Student: The first cysteine of a Cys-X-X-Cys motif catches my eye at this site. The target is a heavy-metal-associated domain-containing protein from Saliphagus, possibly just one domain of it: MNEYTVRVDGMECQGCERVIRSRLTDLPGVTDVVPDADTGEVRVYGDPTRDRIRETIVDAGYDPST

The starting binder is a nanobody: EVQLQASGGGFVQPGGSLRLSCAASGATPKYGHMGWFRQAPGKEREFVSAITLISIVRHYYADSVKGRFTISRDNSKNTVYLQMNSLRAEDTATYYCAWYFGGYDSPEFAYWGQGTQVTVSS

Predicted starting complex, target first:
């Protein structure tokens, strides 16, 4: 089990954390997702690839900056 | 408060073309998608096309419109366009533009514009 931290630009709105959590939680191998709109960071736990995490964020309409 | 203004609908013969526009005002959309959904009478609203608003540009199309419709955006005007070619009777619907977040074909949080009618008939 791994921990990934990704900075996400645009995660500033009331529903933005929920959208990102929902989309990332659906990825195979993800066990937990902890978004933080105050810092703009999302911690992802489990065995997804970094590329899958980034693609999911892009497809949800946000910029992954790390 | 963002407002979306859709335009460009009309009557056209089969095989014809139309270009829809969706202009945003009141705010500048910077994230998520802008896109088009359509609804014919008695049917569910269905996804047509979307484009990402971030620097990484992705274009999405429903299978029924691939090769016939092209989505594009003009950032200087906060406007998204849908070029519709080779129109068919089954394309007849009210077309709604949206600025939204979530899946490209499954909005979870959206601002909707008023619809514009497209009618394809002999």
């Amino acid at each position: 089990m791994n921990e990934y931290t990704v900075r996400v630009d645009g995660m500033e709105c009331q529903g933005c954390e929920r959208v990102i959590r929902s989309r990332l939680t659906d990825l195979p191998g993800v066990t937990d997702v902890v978004p933080d709109a105050d810092t703009g960071e999302v911690r992802v736990y489990g065995d997804p690839t970094r590329d899958r995490i980034r693609e999911t964020i892009v497809d949800a309409g946000y910029d992954p900056s790390t | 408060e963002v407002q979306l203004q859709a335009s460009g609908g009309g009557f056209v013969q089969p095989g014809g073309s139309l270009r829809l526009s969706c202009a945003a005002s009141g705010a500048t959309p910077k994230y998520g998608h802008m896109g088009w959904f359509r609804q014919a009478p008695g049917k569910e609203r269905e996804f047509v096309s979307a484009i990402t608003l971030i620097s990484i540009v992705r274009h999405y199309y429903a299978d029924s419109v691939k090769g016939r419709f092209t989505i594009s955006r003009d950032n200087s005007k906060n406007t998204v366009y849908l070029q519709m070619n080779s129109l068919r009777a089954e394309d007849t619907a009210t077309y709604y533009c949206a600025w939204y977040f979530g899946g490209y074909d499954s909005p979870e949080f959206a601002y909707w514009g008023q619809g514009t009618q497209v009618t394809v008939s002999s």

Tutor: That cysteine is target Cys13, in a loop leading into a helix. We number each chain sequentially, without an antibody scheme, and all substitutions are in the binder. Every structure and binding verdict here comes from computation rather than experiment. Each mutant is built on and compared with the best design so far, the reference.

Student: What do p.Tyr31Val, p.Arg58Lys and p.Phe109Leu do together? Tyr31 in CDR1 rests on target Asp9 and Gly10. Arg58 in CDR2 forms salt bridges with target Glu55 and Asp59 and lies against Val58. Phe109 in CDR3 has no steady partner.

Tutor: The set is predicted to be harmless, with no gain, so the reference stays. Lys58 keeps target Asp59 and Val58 but loses Glu55, while Val31 and Leu109 only graze the surface. A new backbone hydrogen bond from binder Gly102 to target Ala60 may offset the losses.

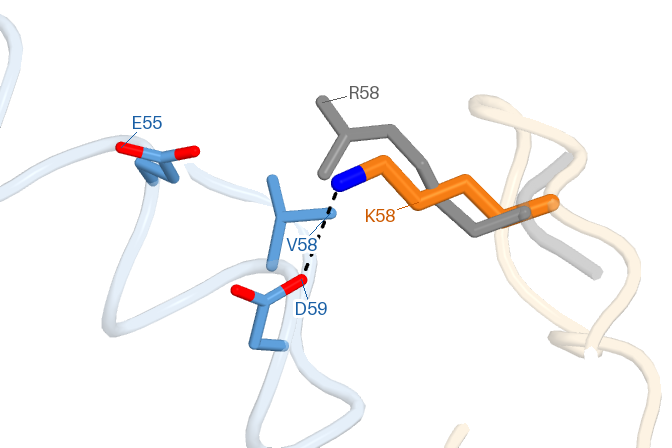
The p.Arg58Lys site, with the old side chain gray, the new one orange, and target Glu55, Val58 and Asp59 blue. Each close-up shows one of several predicted models, with close polar atoms joined by dashes; only those that persist from model to model count as bonds in the text.

Student: And p.Phe109Tyr alone, at that unengaged position?

Tutor: Predicted binding is about unchanged. Tyr109 brushes target Cys13 and the Gly102 backbone bond appears again, apparently too little to matter.

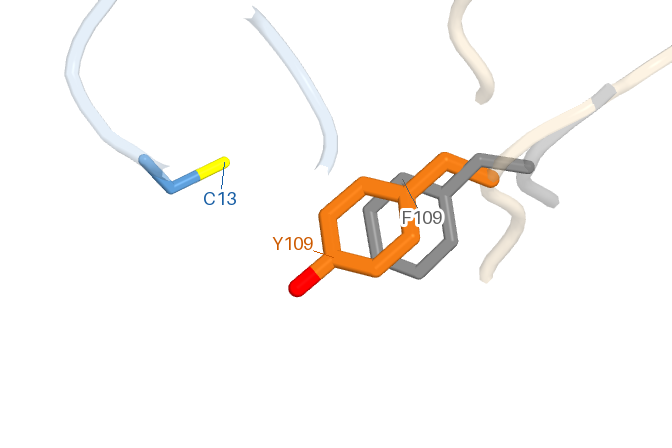
The p.Phe109Tyr substitution beside target Cys13.

Student: What about p.Tyr31Phe with p.Phe101Tyr? Tyr31 covers target Asp9 and Gly10, and Phe101 in CDR3 leans on target Tyr62.

Tutor: This pair is predicted to be harmless and is not kept. Both rings retain their partners, suggesting that the hydroxyls matter little in this setting.

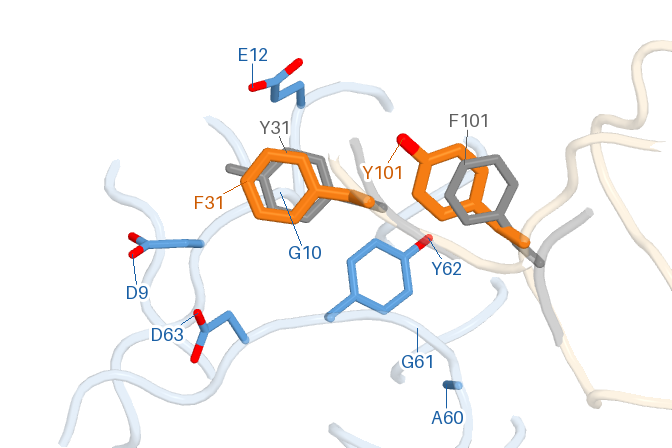
The p.Tyr31Phe and p.Phe101Tyr substitutions with target Asp9, Gly10 and Tyr62.

Student: Suppose CDR3 takes p.Tyr104Thr and p.Phe109Leu. Tyr104 skims target Asp59, and Phe109 holds nothing steadily.

Tutor: Together they are predicted to strengthen binding, and this becomes the reference. Thr104 settles against target Asp59, and Leu109 grazes Gly15, Cys16 and Val19. Binder Phe101 reaches target Gly61, and Gly102 bonds to the Ala60 backbone. Smaller side chains may let the loop sit closer, though neither substitution is isolated.

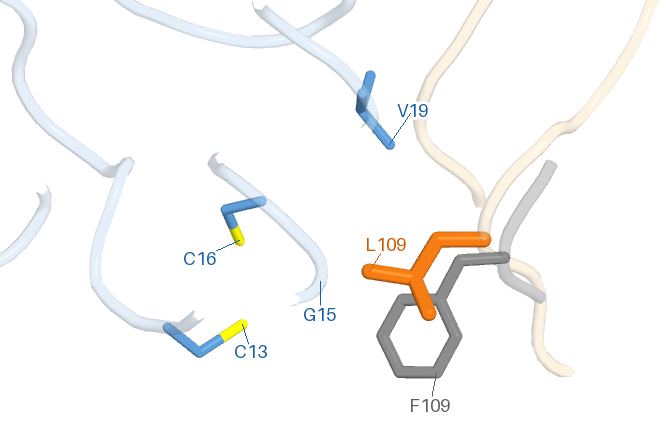
The p.Phe109Leu substitution near target Gly15, Cys16 and Val19.

Student: How about p.Tyr31Lys, p.Ile54Gly and p.Thr104Ile? Tyr31 sits on target Asp9 and Gly10, Ile54 in CDR2 on Val58, Tyr62 and Asp63, and Thr104 on Asp59.

Tutor: The combination is predicted to weaken binding. Lys31 adds a salt bridge to target Asp63, but Gly54 and Ile104 hardly meet the target. Losing the hydrophobic packing of Ile54 plausibly costs more than an exposed charge pair returns.

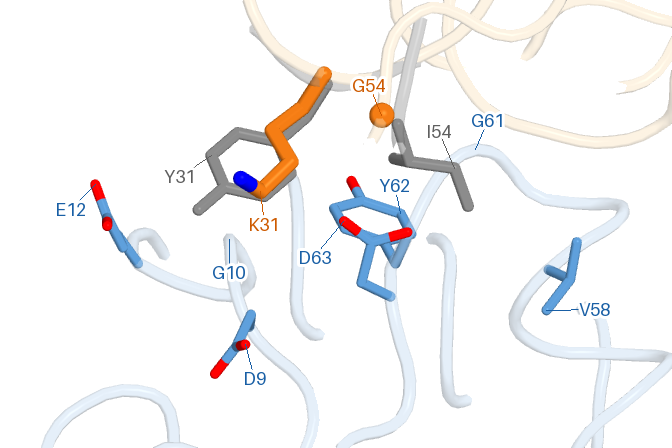
The p.Tyr31Lys and p.Ile54Gly substitutions with target Asp9, Val58, Tyr62 and Asp63.

Student: What follows from p.Gly32Gln with p.Thr52Glu? Gly32 in CDR1 makes a backbone-to-backbone hydrogen bond with target Gly61, and Thr52 in CDR2 just reaches target Val58.

Tutor: They are predicted to be very harmful, and no reliable binding arrangement emerges. Glutamine may crowd the meeting backbones, or glutamate may be repelled near the acidic target helix. This mutant cannot separate those ideas.

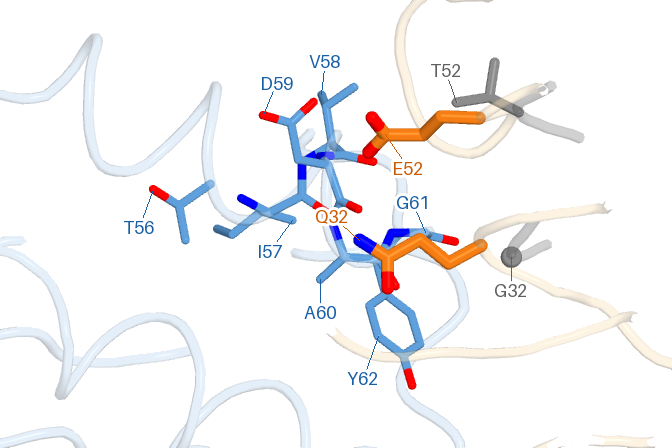
The p.Gly32Gln and p.Thr52Glu mutant laid onto the earlier design's pose, near target Val58 and Gly61.

Student: And p.Gly102Val with p.Glu108Thr, both in CDR3? Gly102 bonds to the backbone of target Ala60, while Glu108 has a hydrogen bond to target Ser22 and a salt bridge to Arg23.

Tutor: Binding is predicted to weaken sharply, again leaving the binder's placement uncertain. A branched valine may obstruct the backbone's approach, and threonine lacks the charge for a salt bridge. Either could be responsible.

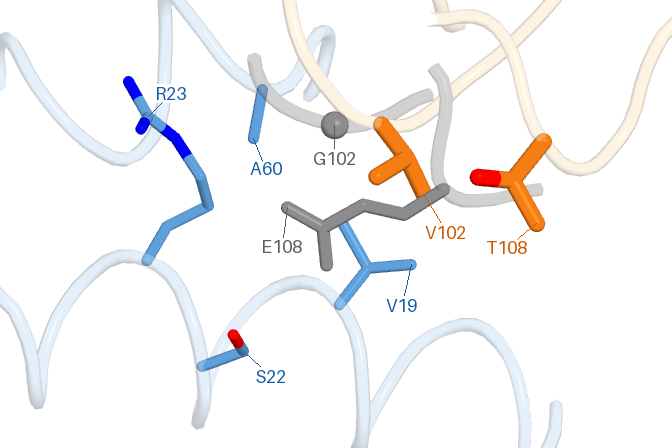
The p.Gly102Val and p.Glu108Thr substitutions with target Ser22, Arg23 and Ala60.

Student: Take p.His33Asn, p.Gly102Ala and p.Thr104Tyr. His33 in CDR1 hydrogen-bonds to the backbone of target Asp59 and rests on Ala60. Gly102 bonds to that same Ala60, and Thr104 lies against Asp59.

Tutor: This mutant is predicted to be harmful. Ala102 keeps the backbone bond and meets target Val19, but Asn33 makes only glancing contact and Tyr104 has no steady partner. Binder Glu108 also loses its bridge to target Arg23. Those lost anchors probably outweigh the added packing.

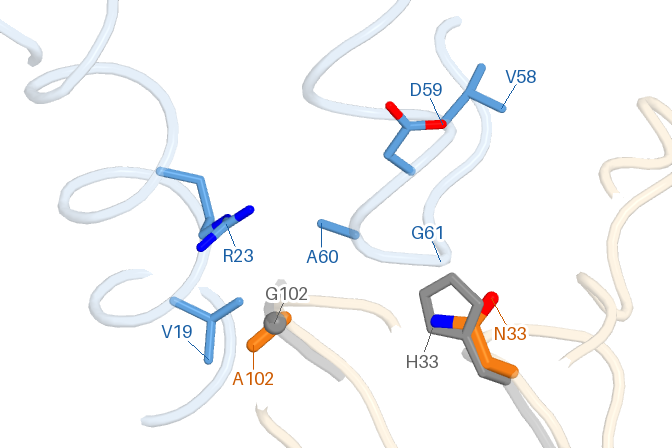
The p.Gly102Ala and p.His33Asn substitutions with target Val19, Asp59 and Ala60.

Student: What of p.Ser55Ala in CDR2, where the serine hydrogen-bonds to target Asp63?

Tutor: It is predicted to be harmless, and the reference keeps serine. Ala55 only brushes that aspartate. The bond seems dispensable, perhaps because water can take its place.

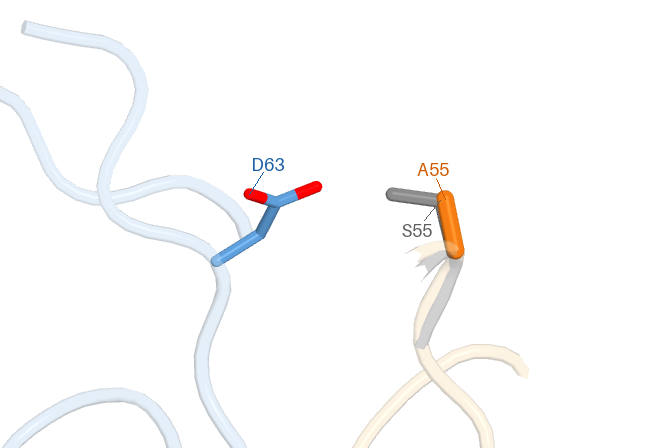
The p.Ser55Ala substitution beside target Asp63.

Student: And p.Thr52Leu, where the threonine makes slight contact with target Val58?

Tutor: That is predicted to strengthen binding greatly, giving a new reference. Yet Leu52 only grazes target Val58 and Gly61. The backbone of binder Ser55 gains a bond to target Asp63, while binder Arg58 and Thr104 lose some packing. These contacts do not explain so large a gain; leucine may help shape CDR2.

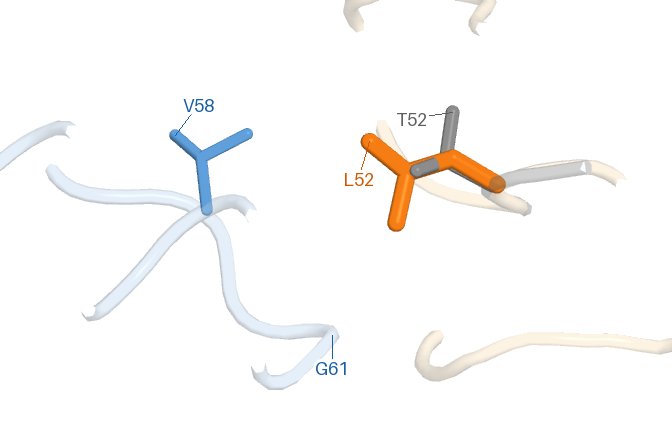
The p.Thr52Leu substitution near target Val58 and Gly61.

Student: How do p.Gly32Leu, p.Leu52Pro and p.Phe101Tyr fare? Gly32 bonds to target Gly61, Leu52 skims Val58 and Gly61, and Phe101 now lies against Val19, Gly61 and Tyr62.

Tutor: The prediction is that they are severely harmful, with no trustworthy complex. Tyr101 is tolerated in an earlier mutant, so suspicion falls on bulk at position 32 or proline distorting CDR2.

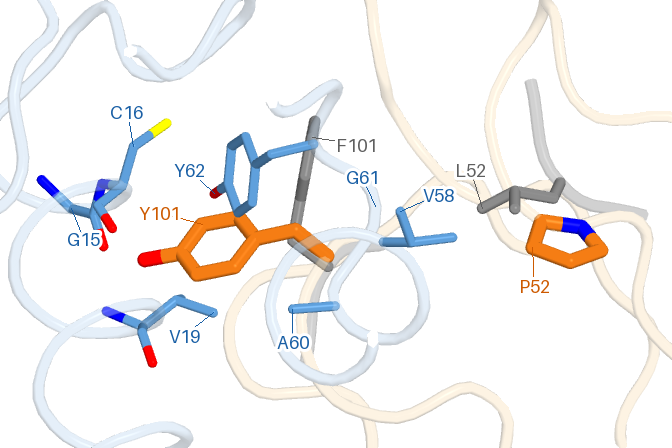
The mutant carrying p.Phe101Tyr and p.Leu52Pro laid onto the earlier design's pose, near target Val19, Val58 and Tyr62.

Student: What about p.Gly32Ala with p.Phe101Met? These replace the glycine bonded to target Gly61 and the ring against target Val19, Gly61 and Tyr62.

Tutor: The pair is predicted to weaken binding drastically, and the docking is unreliable. Even a methyl group may be too much at position 32, although flexible methionine could also be a poor stand-in for the ring.

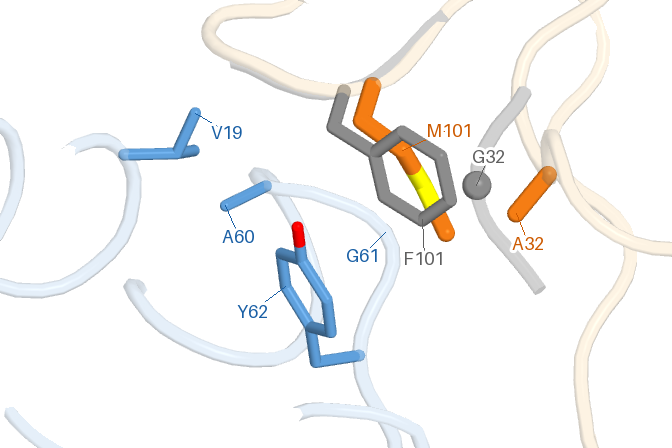
The p.Phe101Met and p.Gly32Ala substitutions with target Val19, Gly61 and Tyr62.

Student: And p.Gly102Glu alone, at the backbone bond to target Ala60?

Tutor: By itself it is predicted to be very harmful. The bond survives, but binder Phe101 leaves target Val19, Glu108 loses target Arg23, and the Ser55 backbone releases target Asp63. A side chain here seems to unsettle its neighbours, which fits the valine and alanine mutants too.

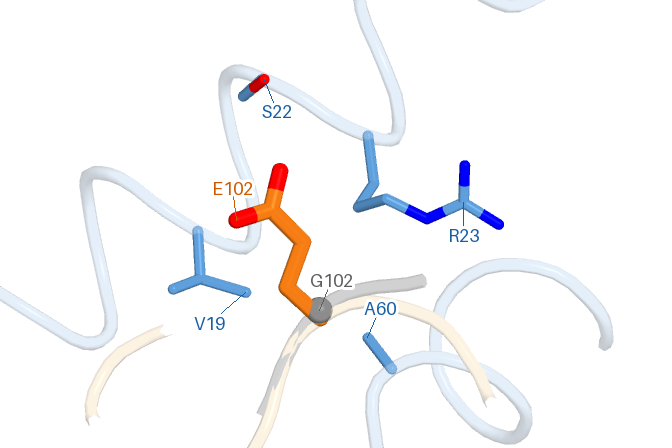
The p.Gly102Glu substitution among target Val19, Arg23 and Ala60.

Student: What does p.Gly32Ser do alone, opposite its backbone partner, target Gly61?

Tutor: It is predicted to weaken binding severely, yielding no dependable pose. This isolates position 32. Since glutamine, leucine and alanine also appear in mutants with that result, the position probably lacks room for a side chain or needs a backbone shape that glycine adopts most easily.

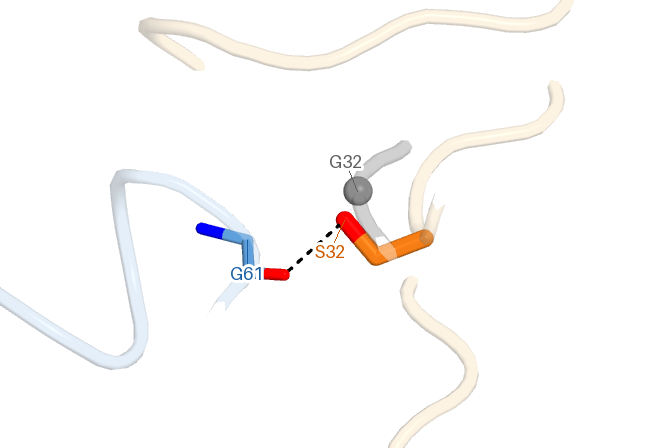
The p.Gly32Ser substitution opposite target Gly61.

Student: How about p.Thr104Asn? In this reference the threonine only skims target Asp59.

Tutor: The change is predicted to be harmless and is not adopted. Asn104 touches that aspartate just as lightly, so either small polar residue seems to serve.

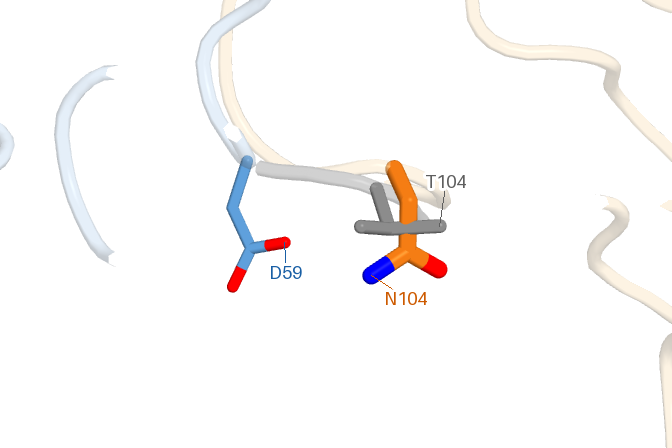
The p.Thr104Asn substitution beside target Asp59.

Student: And p.Gly103Asp in CDR3, where the glycine brushes target Arg23?

Tutor: Predicted binding hardly moves, so glycine stays. Asp103 lies against target Arg23 and forms a salt bridge. Binder Glu108 already pairs with that arginine, so another acid may add little.

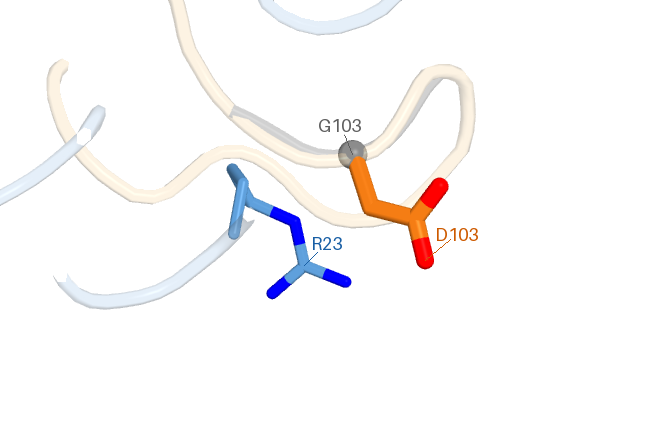
The p.Gly103Asp substitution beside target Arg23.

Student: What happens with p.Phe101Tyr, p.Glu108Asp and p.Leu109Tyr? Phe101 contacts target Val19, Gly61 and Tyr62, Glu108 holds Ser22 and Arg23, and Leu109 grazes Gly15, Cys16 and Val19.

Tutor: This set is predicted to be helpful and becomes the reference. Tyr101 spans target Cys13, Cys16, Val19 and Tyr62, while Tyr109 covers Cys13 and Gly15. Asp108 keeps the Arg23 bridge and rests on Val19, and the backbone of binder Ser106 also bonds to that arginine. Each tyrosine appears earlier without benefit, so the gain may depend on the combination, the shorter acid or the changed background.

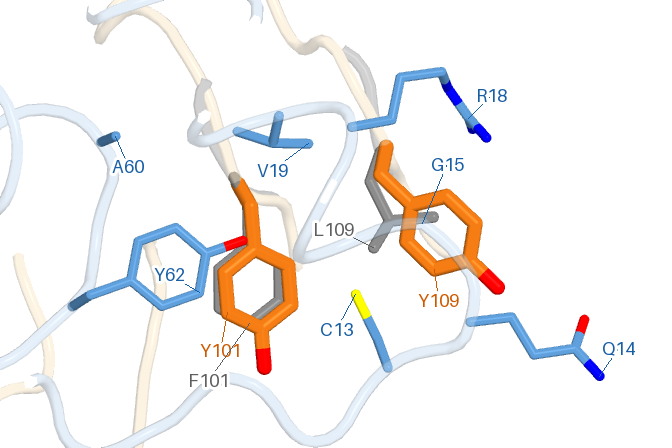
The p.Phe101Tyr and p.Leu109Tyr substitutions with target Cys13, Gly15, Val19 and Tyr62.

Student: And p.Tyr31Phe with p.Thr104Tyr? Tyr31 now rests on target Asp9, Gly10 and Glu12, and Thr104 skims Asp59.

Tutor: They are predicted to weaken binding, so neither is kept. Phe31 shifts to target Asp9 and Asp63, and Tyr104 finds no steady partner. Binder Lys30 gains a salt bridge to target Asp9, but binder Ile54 and the Ser55 backbone lose Asp63. Phe31 is tolerated earlier, whereas both returns to Tyr104 accompany a decline, which points to that bulky ring without proving it.

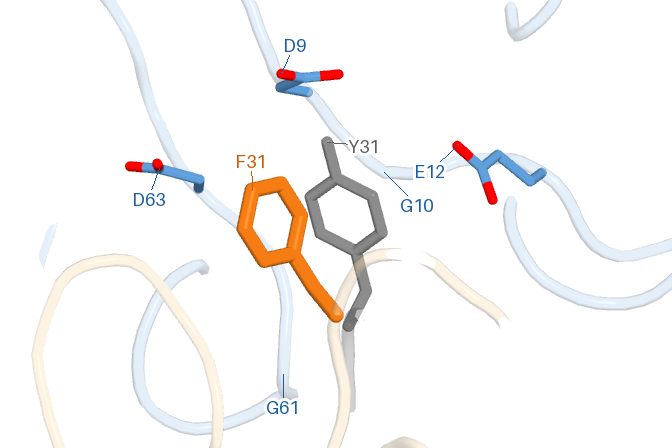
The p.Tyr31Phe substitution near target Asp9, Glu12 and Asp63.

Student: Which design comes out best overall?

Tutor: The one carrying p.Thr52Leu, p.Phe101Tyr, p.Tyr104Thr, p.Glu108Asp and p.Phe109Tyr relative to the start. It is predicted to bind far more strongly, with a confidently modelled interface: EVQLQASGGGFVQPGGSLRLSCAASGATPKYGHMGWFRQAPGKEREFVSAILLISIVRHYYADSVKGRFTISRDNSKNTVYLQMNSLRAEDTATYYCAWYYGGTDSPDYAYWGQGTQVTVSS

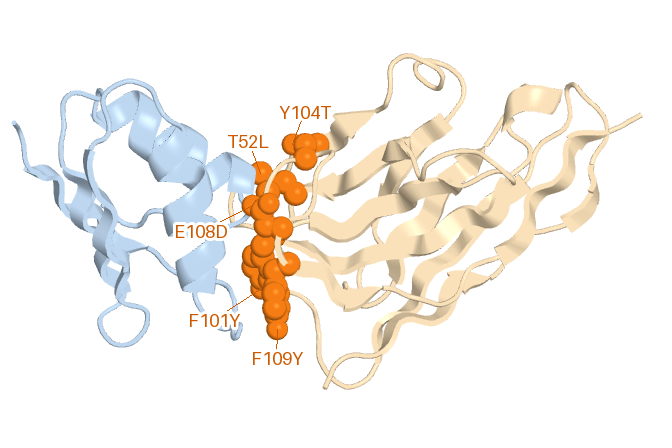
The whole final complex, with the target pale blue, the binder pale orange and side chains that differ from the start as orange spheres.

Student: So what does this target want from a binder?

Tutor: The predictions favor close backbone contact with target Ala60 and Gly61, supplied by binder Gly102 and Gly32. Around that centre, they favor hydrophobic Ile54 over target Val58 and Tyr62, and leucine at binder position 52, the clearest single gain despite its light contact. The best design also sets Tyr101 and Tyr109 against the target's cysteine region, and Tyr31 against the Asp9 loop.

On the polar side, it keeps binder His33 bonded to the backbone of target Asp59, Arg58 facing target Glu55 and Asp59, and an acid at 108 facing target Arg23, though none is tested alone. Binder position 104 appears to prefer a small polar residue, while the Ser55 hydroxyl seems optional.

Above all, the predictions argue against side chains at binder positions 32 and 102. More tentatively, they discourage stripping Ile54, putting glutamate or proline at 52, or restoring tyrosine at 104. An extra salt bridge is no guarantee of stronger predicted binding.